# Mutating a nanobody against the acetyltransferase NatE

The target was the N-terminal methionine N(alpha)-acetyltransferase NatE: MIELGDITPHNVKQLKKLNSVIFPVSYNEKFYKDVLTSGDYAKFAFYNDIIVGGVCCRVDSSDNRRRLYIMTLGCLAAYRCLGIGTVMLKHVLKLAETDGHIDSVYLHVQINNDTAMAFYKNFGFEVIETKSSYYKRIEPSDAYVLEKKLK

The starting binder was a nanobody, numbered sequentially along its chain: QVQLVETGGGLVQAGGSLRLSCAASGRTSGIYAMAWFRQAPGTEREFVALIDDDGDTDYADSVKGRFVISRDNDKNMAYLQMNSLKSEDTAIYYCGAADGEGTVRASFDWYYQYWGQGTQVTVSS

The site included two target loops, one around Tyr27 and one around Tyr134, plus strands carrying Arg58, Asp60, Tyr69, Met71 and Tyr106. The binder's CDR3 made most of the contacts, while CDR2 aspartates paired with target Lys131 and Lys136. All structures and binding effects here were computed, not measured in a laboratory.

## Round 1: G102E+F108W+W110F

This variant was predicted to lower affinity sharply, so the starting binder remained the working design. Binder Phe108 had packed against target Asp60, Tyr69 and Tyr106, and Trp110 against target Arg58, Tyr69 and Met71. Swapping the rings may have spoiled that fit, but no reliable pose emerged to show this or the effect of Glu102.

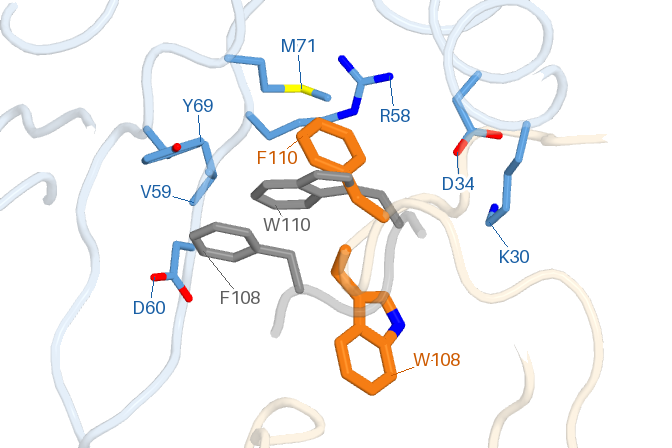
W110F and F108W overlaid on the earlier pose near target Arg58, Tyr69 and Met71, with old side chains gray, new ones orange and target residues blue. Each close-up shows one of several predicted models, with close polar atoms joined by dashes; some don't hold up in repeat predictions, and the text doesn't count them.

## Round 2: G102I+S107E+Q113S

These mutations made the binder superior in predicted binding and were carried forward. In CDR3, Gly102 had offered a backbone hydrogen bond to target Arg137, whereas Ile102 packed against target Asn28. Glu107 formed a salt bridge with target Lys131, where serine had made no steady contact. Together these gains may have outweighed Ser113's reduced contact with target Lys30 and the loss of two CDR2 salt bridges.

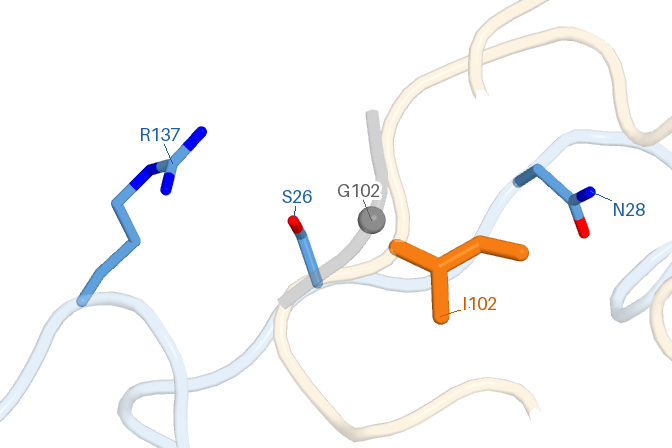
G102I with target Ser26, Asn28 and Arg137.

## Round 3: Y32D+D54W+I102N

The working design was predicted to bind far better than this variant and was kept. In CDR1, Asp32 lost the tyrosine's hydrogen bond to target Lys136. Polar Asn102 only grazed target Asn28, where isoleucine had packed. In CDR2, Trp54 hardly reached target Arg137, like the aspartate before it, so its bulk added little contact.

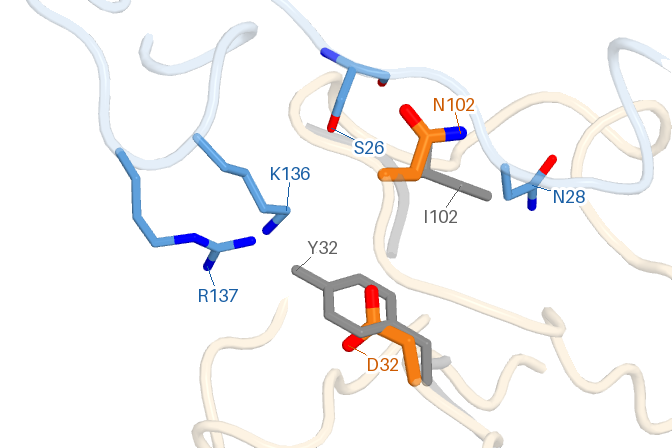
I102N and Y32D with target Ser26, Asn28, Lys136 and Arg137.

## Round 4: D52L+F108H

The predicted outcome was an improvement, and this variant became the working design. Binder Phe108 had rested against target Tyr69, whereas His108 hydrogen-bonded to target Asp60 and Tyr106, suggesting that a polar ring suited this spot. In CDR2, Leu52 traded a salt bridge with target Lys136 for packing against it, while binder Asp56 and Asp58 took over the charge pairing. Either mutation could have driven the gain.

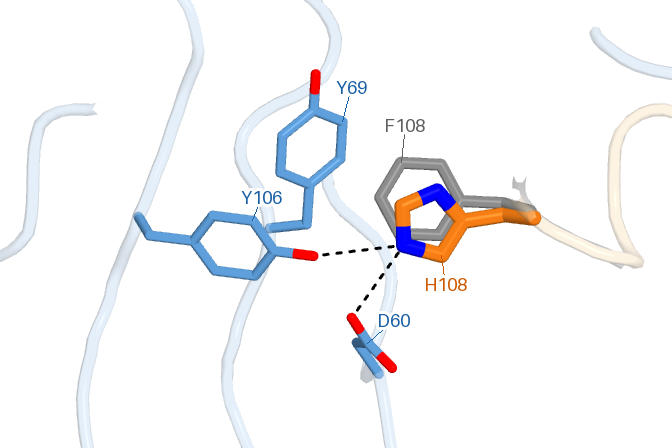
F108H with target Asp60, Tyr69 and Tyr106.

## Round 5: R105Q+E107Y

The computed verdict was unfavorable, and the pair was dropped. Binder Gln105 kept the backbone hydrogen bond with target Tyr134 but lost arginine's bond to the backbone of target Ser132. Tyr107 packed against target Lys131 and Tyr134 in place of the Lys131 salt bridge. The new packing apparently did not repay the lost polar contacts.

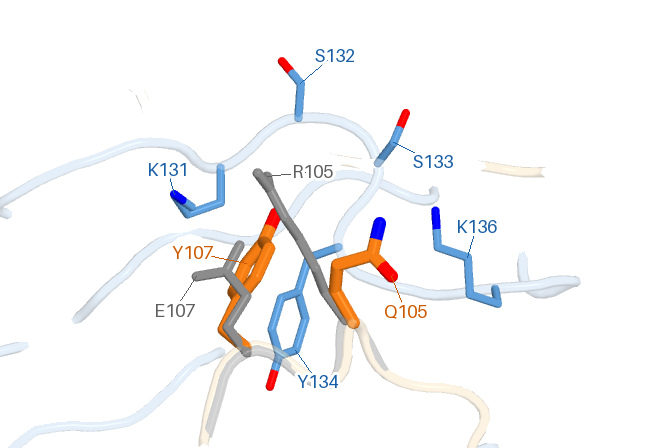
R105Q and E107Y with target Lys131, Ser132 and Tyr134.

## Round 6: D54S+D99N+V104I

This variant was predicted to preserve affinity, and the working design stayed unchanged. Binder Ile104 kept valine's packing against target Val25, Tyr134 and Tyr135, though not Tyr27. Asn99 retained a backbone hydrogen bond to target Asn28. Ser54 gave up a salt bridge to target Arg137, and binder Asp56 lost its bridge to target Lys136, suggesting that neither was essential.

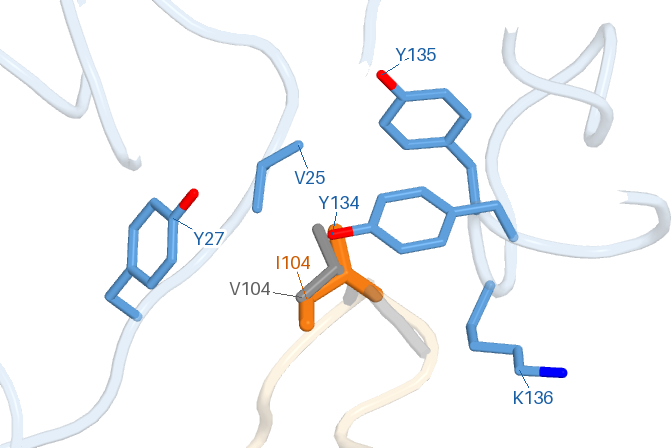
V104I with target Val25, Tyr27, Tyr134 and Tyr135.

## Round 7: Y32L+D99R+T103L

These mutations left the binder inferior in modelled binding and were discarded. Binder Thr103 had linked both target loops, hydrogen-bonding to the backbones of Ser26 and Lys136. Leu103, which has no hydroxyl, packed against target Val25 and Arg137 but lost the Ser26 bonds, a plausible cost. Leu32 lost tyrosine's packing against target Arg137, while Arg99 kept the backbone bond to target Asn28.

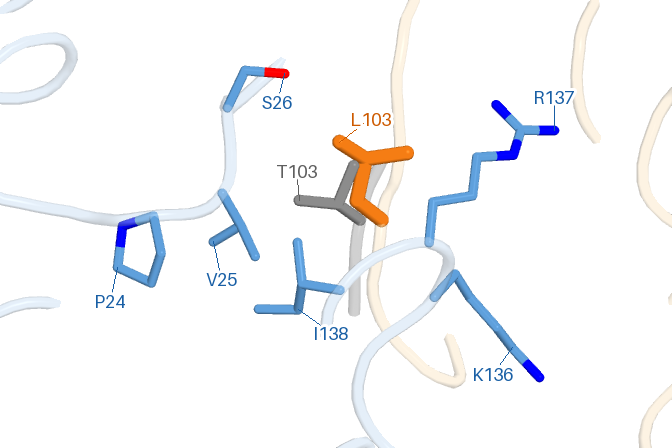
T103L with target Val25, Ser26, Lys136 and Arg137.

## Round 8: V104A+Y111M

Of the two, the working design was the better predicted binder by a wide margin and was retained. Binder Val104 had nestled among target Val25, Tyr27, Tyr134 and Tyr135, and alanine was probably too small to fill that space. Met111 kept the tyrosine's contact with target Tyr27 and added a backbone bond to target Asn28, but lost target Met71.

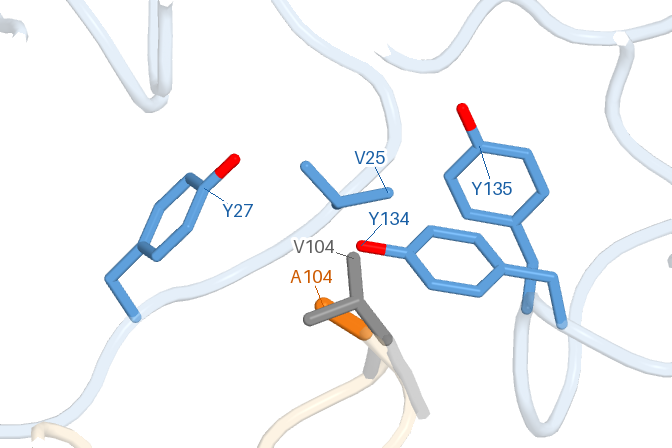
V104A with target Val25, Tyr27, Tyr134 and Tyr135.

## Round 9: G100P+I102M+R105L

The predicted outcome was a loss, so none of these was kept. Binder Leu105 held on to target Tyr134 but, like glutamine earlier, lost the bond to target Ser132. Met102 still packed against target Asn28. Pro100 made no steady contact and may have stiffened CDR3 awkwardly, since its neighbors Asp99 and Glu101 lost their bonds to target Asn28 and Arg137, respectively.

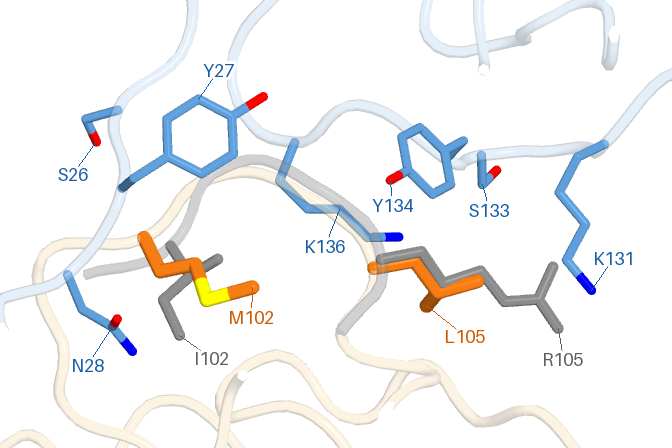
R105L and I102M with target Asn28, Lys131 and Tyr134.

## Round 10: G100R+I102T+E107K

The computed verdict was strongly unfavorable, and the variant was set aside. No dependable pose was found. Binder Lys107 put a positive charge where glutamate had paired with target Lys131, so repulsion was one possible cause. Smaller Thr102 and bulky Arg100 may also have disturbed the fit beside target Asn28.

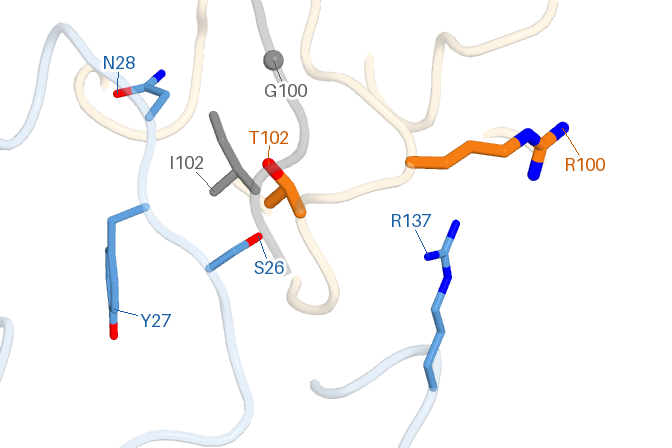
I102T and G100R with target Ser26, Tyr27, Asn28 and Arg137.

## Round 11: E101F+W110M+Y111F

This variant was predicted to lower affinity and was not adopted. Binder Phe101 replaced a salt bridge to target Arg137 with packing. Met110 kept target Arg58 and gained Met71 but lost tryptophan's contacts with Asp60 and Tyr69, perhaps for want of a broad ring. Phe111 stayed against target Tyr27 but lost Met71.

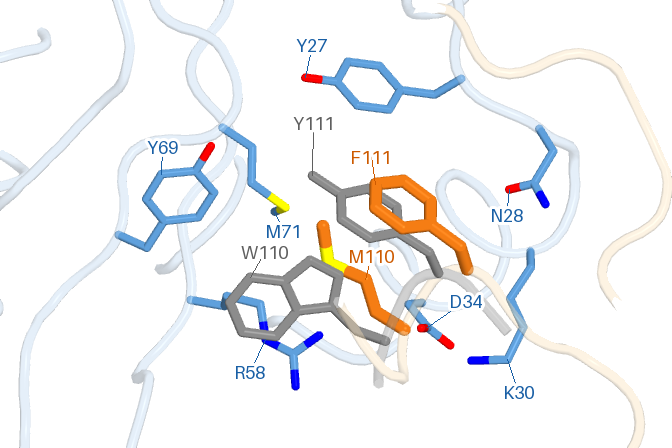
W110M and Y111F with target Tyr27, Arg58, Tyr69 and Met71.

## Round 12: D56S+R105H

This pair made the binder far inferior in predicted binding and was dropped. Binder His105 packed against target Tyr27, Met71 and Tyr134, without arginine's hydrogen bonds to the backbones of Ser132 and Tyr134. Ser56 lost the salt bridge to target Lys136. That bridge had also vanished in round 6 with no net penalty, making position 105 the likelier cause.

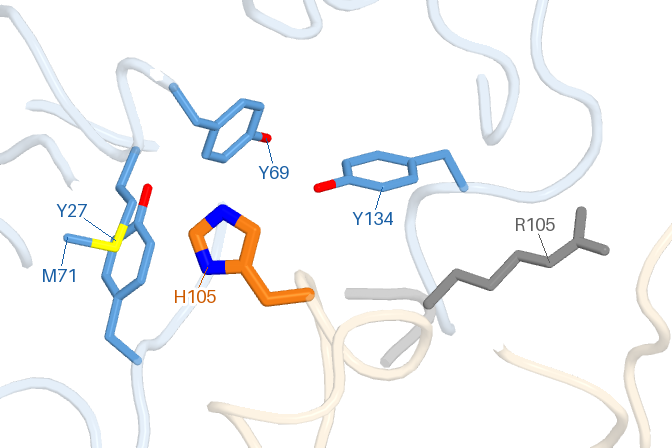
R105H with target Tyr27, Met71 and Tyr134, the old binder overlaid on the new pose.

## Round 13: I102E+V104G+S113D

The working design was by far the better predicted binder and remained in place. The variant had no reliable pose, leaving the cause uncertain. Gly104 removed the binder side chain that had packed between both target loops, and Glu102 put a charge where isoleucine had met target Asn28. The replaced Ser113 had made little contact.

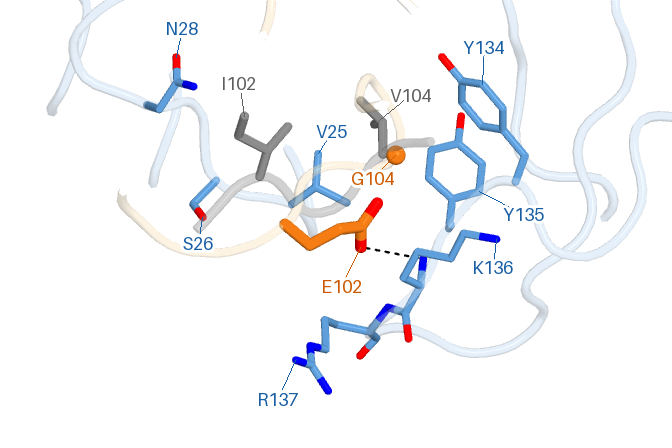
I102E and V104G with target Val25, Asn28, Tyr134 and Tyr135.

## Round 14: D58V+H108N

The modelled outcome was a large loss, and both mutations were discarded. Binder Asn108 merely brushed target Tyr69 and lost histidine's hydrogen bonds to target Asp60 and Tyr106. Polarity alone seemed insufficient without the ring's reach. Binder Val58 also gave up a salt bridge to target Lys136.

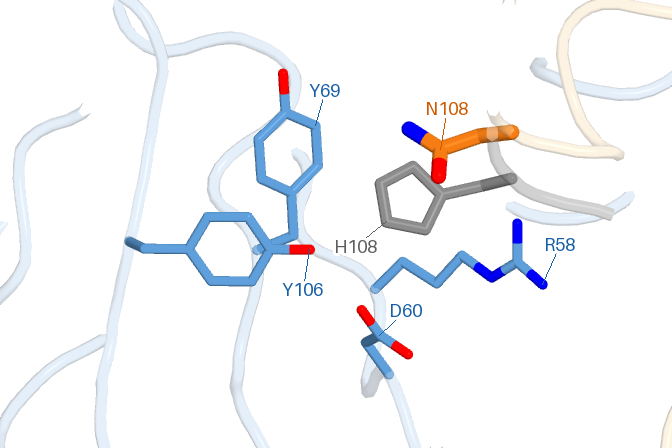
H108N with target Asp60, Tyr69 and Tyr106.

## Round 15: L52R+Y111W

The predicted verdict was neutral, so the working design stood. Binder Trp111 preserved packing against target Tyr27 and Met71 and added a backbone bond to target Asn28, suggesting room for a larger ring. Arg52 packed against target Lys136 as leucine had, despite their like charges.

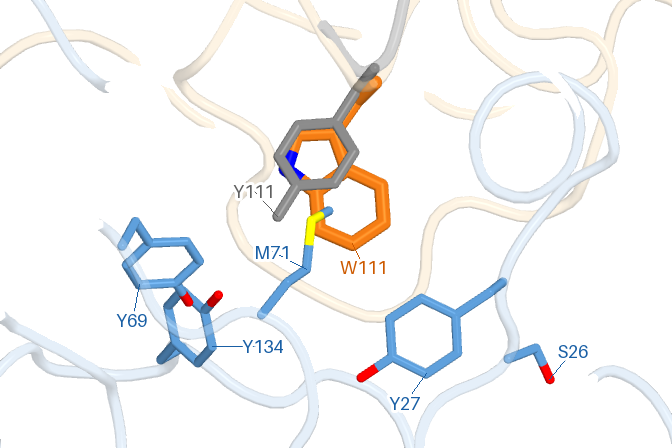
Y111W with target Tyr27 and Met71.

## Round 16: D58E+Y112R

This variant was predicted to weaken binding greatly and was not kept. Binder Glu58 lengthened the acid that had paired with target Lys136, and Arg112 introduced a positive charge where tyrosine had grazed target Lys30. Without a trustworthy pose, neither a poor fit nor repulsion could be confirmed.

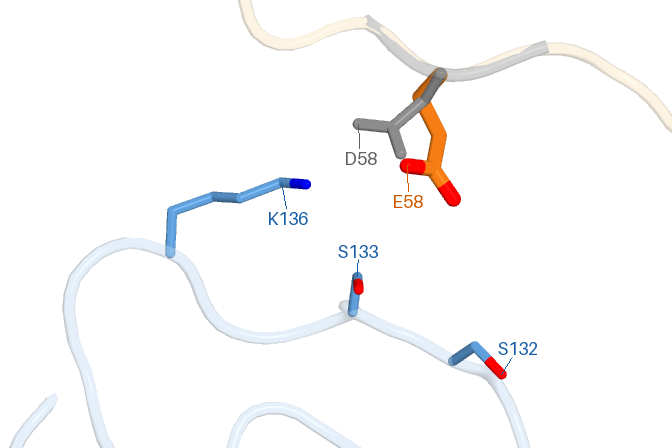
D58E overlaid on the earlier pose, with target Ser132, Ser133 and Lys136.

## Round 17: A98I+D99K

These mutations made the binder superior in predicted binding and were carried forward. Binder Ile98 still hardly touched target Asn28, and Lys99 kept the backbone bond to it, so their own contacts did not explain the gain. A subtle reshaping of CDR3 was possible, as binder Ile102 gained packing against target Tyr27 and Ser113 against target Lys30.

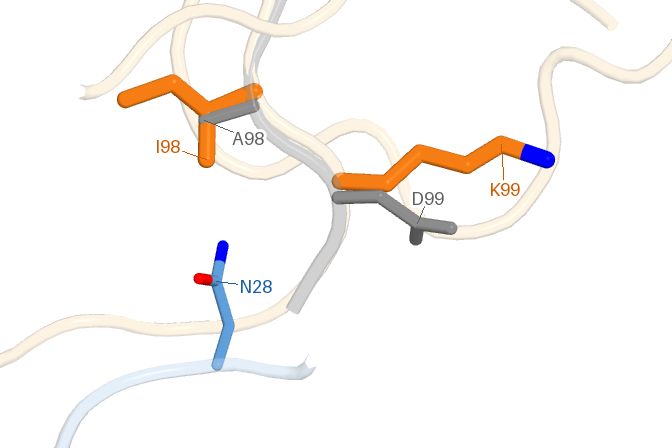
D99K and A98I with target Asn28.

## The resulting design

The best design carried D52L+A98I+D99K+G102I+S107E+F108H+Q113S and was predicted, with a confidently modelled interface, to bind far better than the starting nanobody.

Its sequence was: QVQLVETGGGLVQAGGSLRLSCAASGRTSGIYAMAWFRQAPGTEREFVALILDDGDTDYADSVKGRFVISRDNDKNMAYLQMNSLKSEDTAIYYCGAIKGEITVRAEHDWYYSYWGQGTQVTVSS

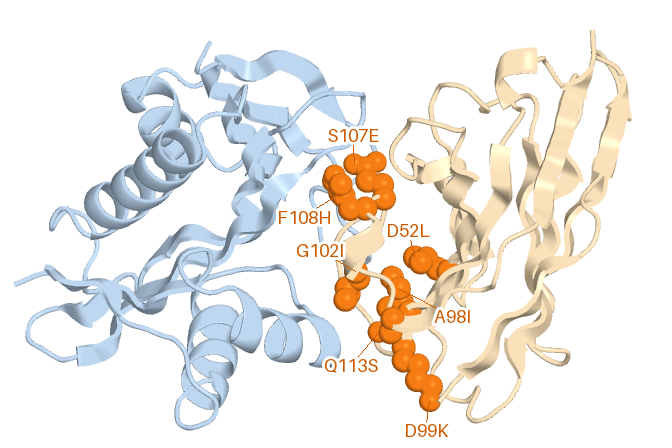
The final complex, with the target pale blue, the binder pale orange and side chains that differ from the start as orange spheres.

## What the predictions favor

Because mutations came in groups, each preference is an inference. The predictions favor a CDR3 that joins both target loops: isoleucine at binder position 102 against target Tyr27 and Asn28, threonine at 103 bonding to target Ser26, and valine or isoleucine at 104 against target Val25, Tyr134 and Tyr135. They also favor arginine at 105, which reached the backbone of target Ser132; every replacement lost that bond and came with weaker predicted binding.

Toward the target's strands, the preferred binder residues are histidine at 108 for target Asp60 and Tyr106, tryptophan at 110 for target Arg58 and Tyr69, and tyrosine or tryptophan at 111 for target Tyr27 and Met71. Acids at binder positions 107, 58 and 101 complement target Lys131, Lys136 and Arg137, respectively. Binder positions 52, 54 and 99 appear more tolerant.

The predictions argue against shrinking binder position 104, making 102 polar, removing the hydroxyl at 103, reversing the charge at 107, or giving up the rings at 108, 110 and 111.